# Shaping a minibinder around the tyrosine of SdhE

A lone tyrosine marks the binding site on the FAD assembly factor SdhE from Gammaproteobacteria, amid helical leucines and acidic side chains. Here an 80-residue minibinder is varied against that surface. All structures are computed, and every effect described reflects a prediction of interface quality, not a measurement.

Target sequence: MRELDIILQRFLDRRYHQLAETDQLRFAELLDQADQDIMAWLLGTSQPGDPISLKLIDEIRSTSGEV

Starting binder: MSEELVREFNRFVYEYVRTEASRFSSVEEFMRALDSAIRSFLRDREREGVDLLEKYERGLLGILALARRQAVREIKRANS

Predicted structure:
């Protein structure tokens, strides 16, 4: 999914390197999910079950709104 | 380490996946080629590259995970 790739690449460019190593690992694990699941989380139509993933989704959404 | 080197590195990885992944039939072989390409990229940048290389094994896991996802899609596309 090209839109998802663009969003995630922007997050890698702007925020990812500032995260703690444990959060960086959790991001890598998040990417094991299906594209439609990740996209639903980013759009707010669904939520992941754990608080760290919820935080990461919020971080990714925040960087997608910045130009 | 400069933000510009990080962006340049991220762009290098992204473009490498887009241009090279379809030449492989195995994601694992592609990921080994990507590892070699990354090390070559960083070596060409000497001091700044050494700093980024130190972070390669700790802080770049997400970059590699995204590259792997993109490579899987490119390889499947080439084989369909």
């Amino acid at each position: 999914m090209r839109e998802l790739d663009i969003i995630l690449q922007r997050f890698l460019d702007r925020r990812y390197h500032q995260l703690a190593e444990t959060d960086q690992l959790r991001f890598a694990e998040l990417l094991d999910q299906a594209d439609q699941d990740i996209m639903a989380w980013l759009l707010g139509t669904s939520q992941p079950g754990d608080p760290i993933s919820l935080k990461l989704i919020d971080e990714i959404r925040s960087t997608s709104g910045e130009v | 380490m400069s933000e510009e080197l990080v962006r340049e590195f991220n762009r290098f990885v992204y473009e490498y996946v887009r241009t090279e992944a379809s030449r492989f039939s195995s994601v694992e072989e592609f990921m080994r080629a990507l590892d070699s390409a990354i090390r070559s990229f960083l070596r060409d940048r000497e001091r700044e590259g050494v700093d980024l290389l130190e972070k390669y094994e700790r802080g770049l896991l997400g970059i590699l995970a995204l590259a792997r996802r993109q490579a899987v899609r490119e390889i499947k596309r080439a084989n369909s």

The tyrosine, target Y16, initially hydrogen bonds to the backbone of G62 in the binder's third helix. From that helix, I63, A65 and L66 cover a patch including target L8, L12 and L31, while R69 and R73 reach target aspartates. The first helix sets V6 against target H17 and N10 against target D13.

Each variant is made from, and compared with, the best design so far, called the template.

## The target's aspartates and the binder's periphery

The first variant combines N10V and R69H and is predicted to bind worse. In the template, N10 hydrogen bonds to target D13, while R69 forms a salt bridge with target D35 and hydrogen bonds to the backbone of target L31 and Q33. Valine has no polar side chain, and histidine is shorter than arginine and mostly neutral. Either could matter, but the variant cannot be placed reliably, and both changes are dropped.

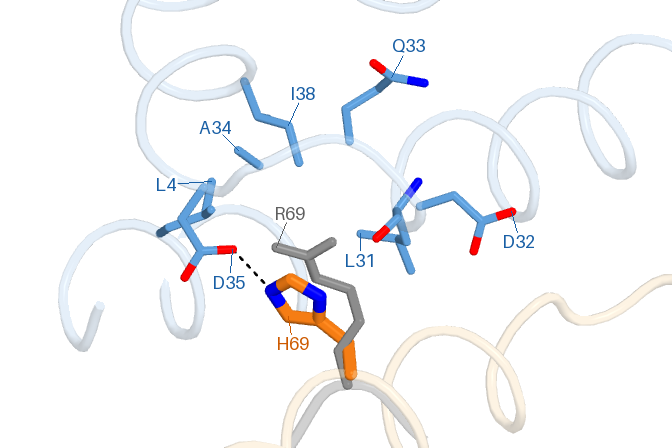
R69H, with the old side chain gray, the new one orange, and target L4, L31, D32, Q33, A34, D35 and I38 blue. Here and below, any dashes link polar atoms that lie close in one sampled model; the description keeps to bonds found in a majority of the models.

With E15R in the first helix and S40R in the second, predicted affinity rises. Neither position holds a lasting contact before or after, although binder Y14 gains a hydrogen bond to target D13. Extra positive charge may suit this acidic site, but the two contributions cannot be separated. Both changes enter the template.

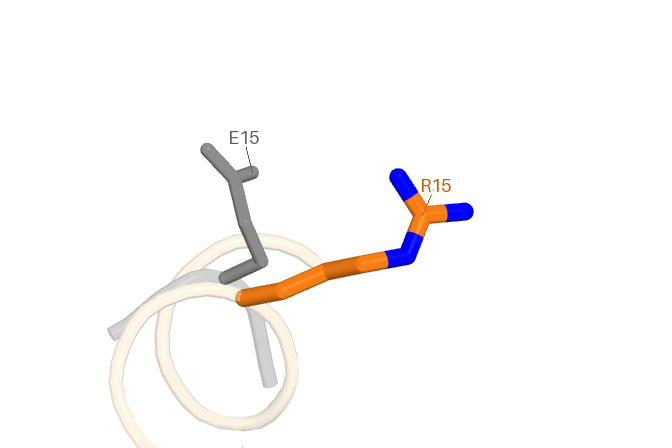
E15R, with no target residue near enough to draw.

Y14R, in the first helix, is predicted to stabilize the complex. The tyrosine lies against target Q9 and hydrogen bonds to its backbone and to target D13. Arginine still rests on Q9 but forms a salt bridge with D13, a charge pairing that plausibly explains the gain. Binder R7 also engages D13, despite lying near the like charge of R14, while binder R58 leaves target E21. R14 is carried forward.

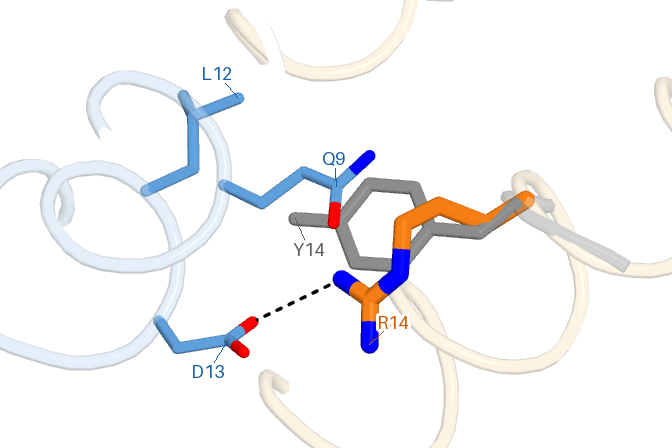
Y14R beside target Q9, L12 and D13.

R47A, in a binder loop, leaves predicted affinity about the same. Neither side chain has a consistent partner on the target, suggesting that not every positive charge matters. The template keeps R47.

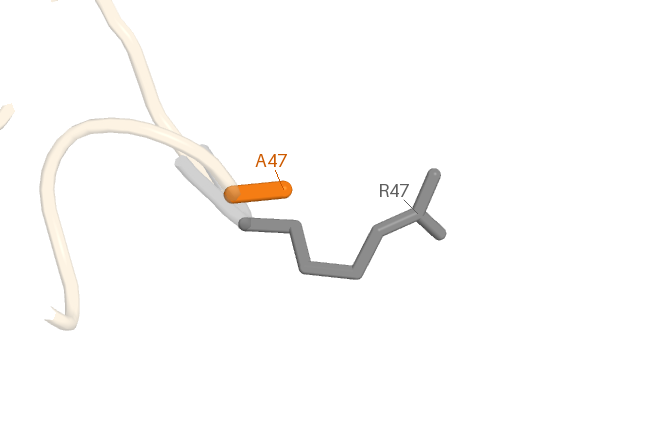
R47A, with no target residue within drawing range.

## Around target Y16 and E21

Pairing I38V in the second helix with L60F in the third is expected to enhance affinity. Position 38 makes no regular contact in either form. L60 touches target E21 and L25 and hydrogen bonds through its backbone to target Y16, whereas F60 keeps none of this. The binder shifts: its E3 meets target Q18, its V6 meets target Y16, and its R7 moves from target D13 to H17, away from binder R14. The benefit may come from this new seating, and both changes join the template.

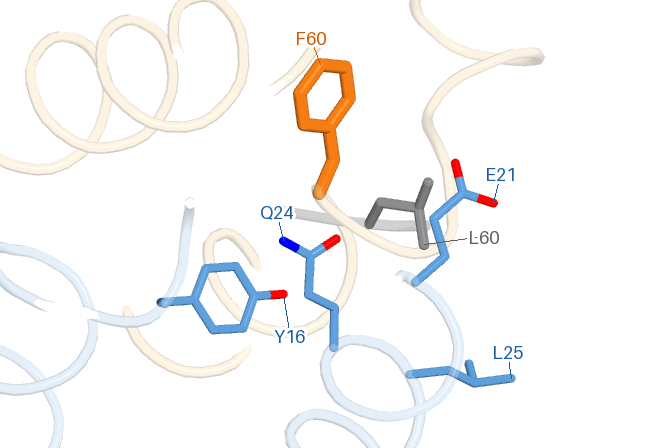
L60F with target Y16, E21, Q24 and L25.

R7N and G62L together are predicted to destabilize the complex severely. In the template, R7 leans on target H17, and G62 just grazes target Y16, F27, A28 and L31. Leucine may not fit where glycine allows a close approach, and asparagine lacks arginine's reach. No trustworthy arrangement emerges to test either idea, and the template stands.

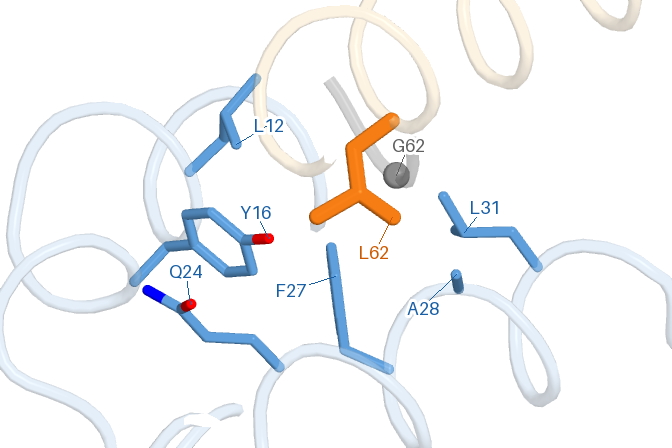
G62L among target L12, Y16, Q24, F27, A28 and L31.

The third-helix changes R58K and I63L make predicted affinity fall sharply. R58 lies against target E21 and L25 and forms a salt bridge with E21, but lysine only skims that area. I63 fits against target L12 and Y16, whereas leucine hardly reaches L12. Binder E3 and V6 also lose contacts. Preserving charge and hydrophobicity seems insufficient when shape differs, and the pair is discarded.

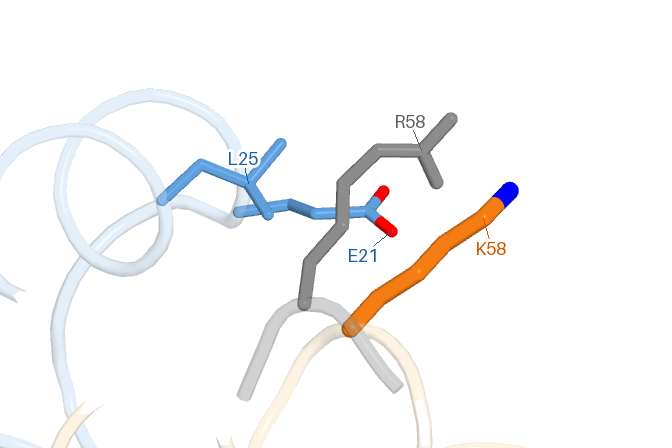
R58K next to target E21 and L25.

A variant with E3Q and R77Q, near opposite ends of the binder, is predicted to bind about as well as the template. Q3 touches target H17 and Q18 just as E3 does, so that contact appears not to need a charge. R77 has no stable partner, and Q77 only brushes target R2. Neither change is kept.

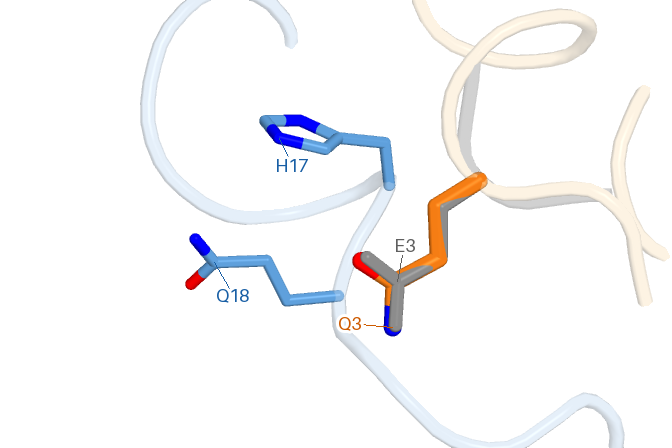
E3Q alongside target H17 and Q18.

R58H has little effect on predicted affinity. Histidine maintains the packing against target E21 and L25 and replaces the salt bridge to E21 with a hydrogen bond. Packing plus a polar link may therefore be enough here. The template retains R58.

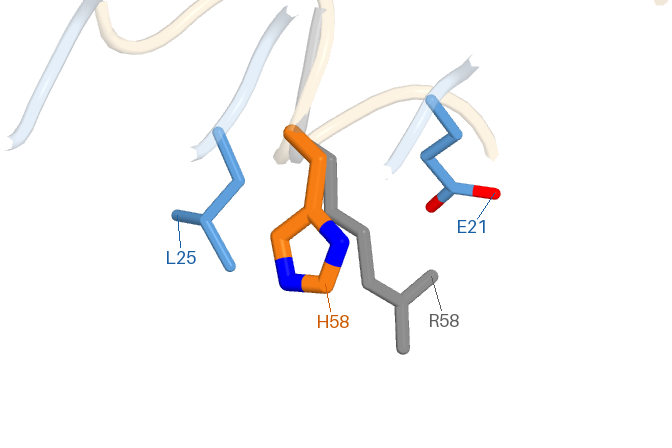
R58H with target E21 and L25.

## Along the target helix from Q9 to H17

R14Y, which restores the starting residue, is expected to reduce affinity greatly. Arginine lies against target Q9 and D13 and pairs with the charge of D13, while tyrosine now scarcely touches Q9. The contacts that binder E3, V6 and R7 gained in the shift also vanish. This single change supports the idea that R14 anchors the first helix, and R14 stays.

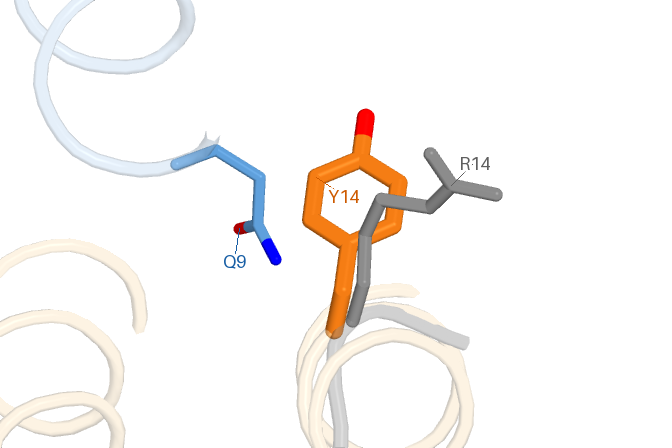
R14Y near target Q9, with the old binder laid onto the new pose.

Combining R7T with N10H gives a variant predicted to bind much worse. Threonine loses the hold of R7 on target H17. N10 hydrogen bonds to target Q9, D13 and the backbone of L12; histidine still touches L12 and bonds to D13, but trades the other bonds for one to H17. Binder E3 and V6 lose contacts too, suggesting a poorly seated first helix. Neither change is adopted.

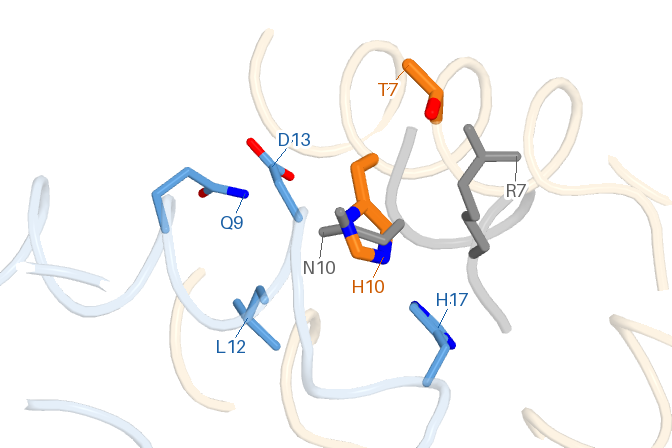
N10H and R7T with target Q9, L12, D13 and H17.

With V6R and R7E, predicted affinity drops steeply. V6 touches target Y16 and H17, but R6 keeps only H17, while E7 loses the contact that R7 makes with H17. Binder N10 also gives up its bond to target Q9. A long charged residue may fit poorly beside the rings, and glutamate may be repelled by target D13. The template is unchanged.

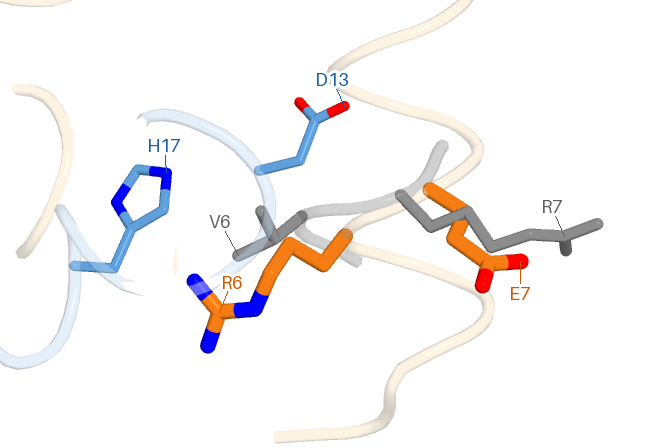
V6R and R7E near target D13 and H17, with the old binder laid onto the new pose.

V6F and L66M are together predicted to destabilize the complex substantially. Phenylalanine still meets target Y16 and H17, and methionine retains target D5, L8 and L12 while exchanging Q9 for L31. These contacts alone do not explain so large a loss. The new shapes may disturb their neighbors, since binder N10 stops packing against target L12, and binder R14 against target D13. The variant is set aside.

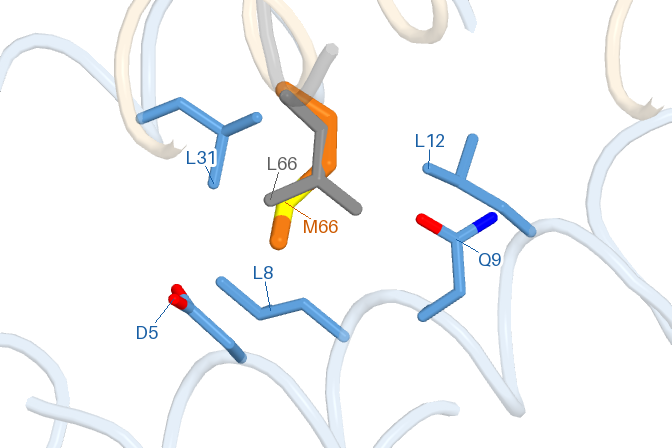
L66M among target D5, L8, Q9, L12 and L31.

## The binder's glycines and polar contacts

Introducing G59N and G62N into the third helix is expected to reduce affinity markedly. The template's G59 backbone hydrogen bonds to target Y16, and G62 sits lightly against the same residue. The variant has no dependable placement, but crowding is a reasonable inference that also fits the G62L variant. Both glycines remain.

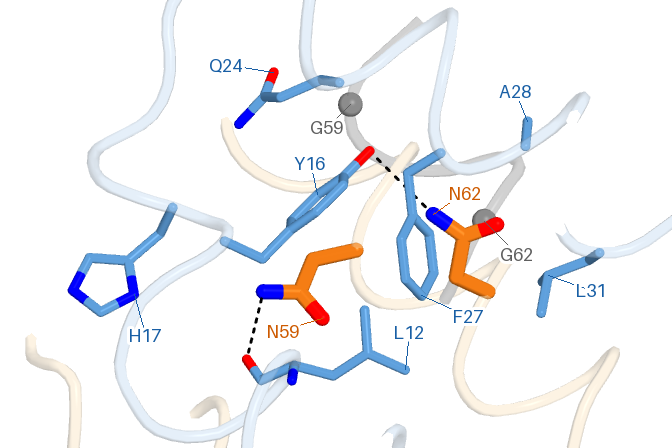
G59N and G62N with target L12, Y16, H17, Q24, F27, A28 and L31.

The variant carrying R58E and R69A is predicted to bind far worse. In the template, R58 pairs with target E21, and R69 with target D5 and D35. Glutamate would face a like charge, and alanine cannot form salt bridges. Poorer charge matching is the likely cause, though the variant's position on the target is uncertain. Both arginines are retained.

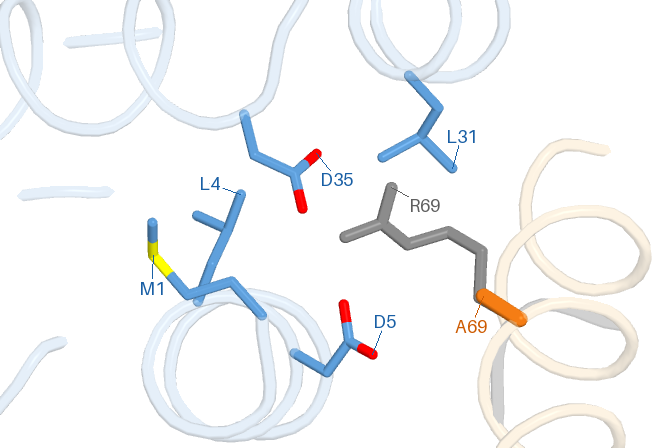
R69A with target M1, L4, D5, L31 and D35, the variant laid onto the earlier design's pose.

When N10V is joined by K55R in the third helix, predicted affinity falls. Valine preserves packing against target L12 but loses the hydrogen bonds of N10. R55 settles against target E21, which K55 only grazes, while binder E3 loses target Q18 and binder R73 loses target R2. The missing hydrogen bonds are a plausible cause, although N10 is never changed alone. The template stays as it is.

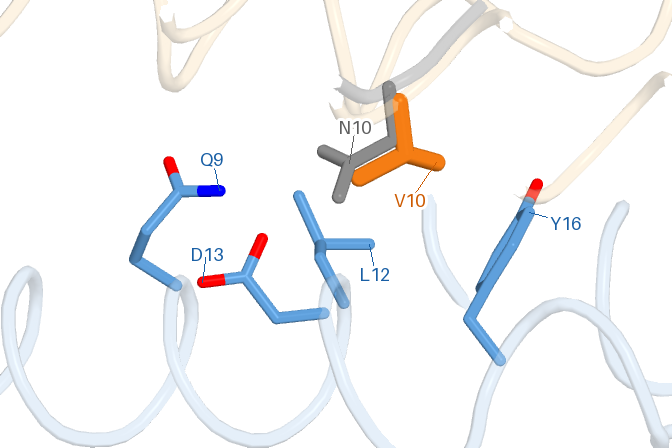
N10V beside target Q9, L12, D13 and Y16.

## The whole interface

The best design carries Y14R, E15R, I38V, S40R and L60F. It is predicted to bind far better than the start, with a confidently modelled interface.

Final binder: MSEELVREFNRFVRRYVRTEASRFSSVEEFMRALDSAVRRFLRDREREGVDLLEKYERGFLGILALARRQAVREIKRANS

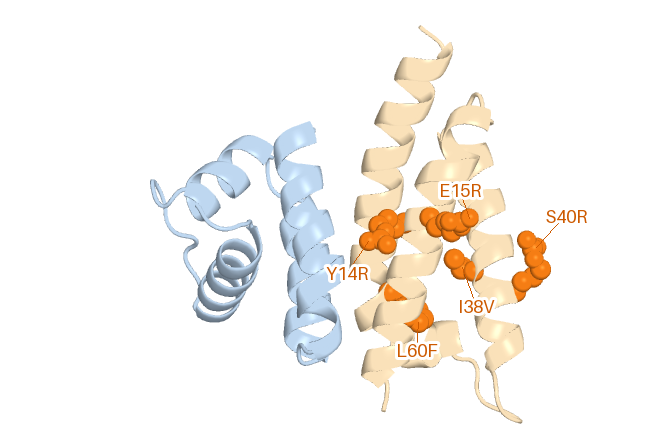
The final complex, with the target pale blue, the binder pale orange, and side chains that differ from the start as orange spheres.

On the binder's first helix, the predictions favor arginine over tyrosine at 14, opposite target D13, the clearest preference shown by a single change. They also favor asparagine at 10 for hydrogen bonding, a compact valine at 6 against target Y16, and arginine at 7 against target H17.

On the third helix, they favor glycines at 59 and 62 beside target Y16, with hydrophobic I63 and L66 over the target's leucines. Arginine at 69 pairs with target D5 and D35, supported by binder R73, which is never varied. Position 58 accepts arginine or histidine, each offering packing and a polar link to target E21. Positions without direct contacts can help too, perhaps through charge or seating.

The predictions disfavor filling the glycine positions, reshaping the hydrophobic contacts, removing the hydrogen bonds at 10, and placing acidic residues opposite the target's own. These cautions come from paired changes, so each residue's share remains an inference.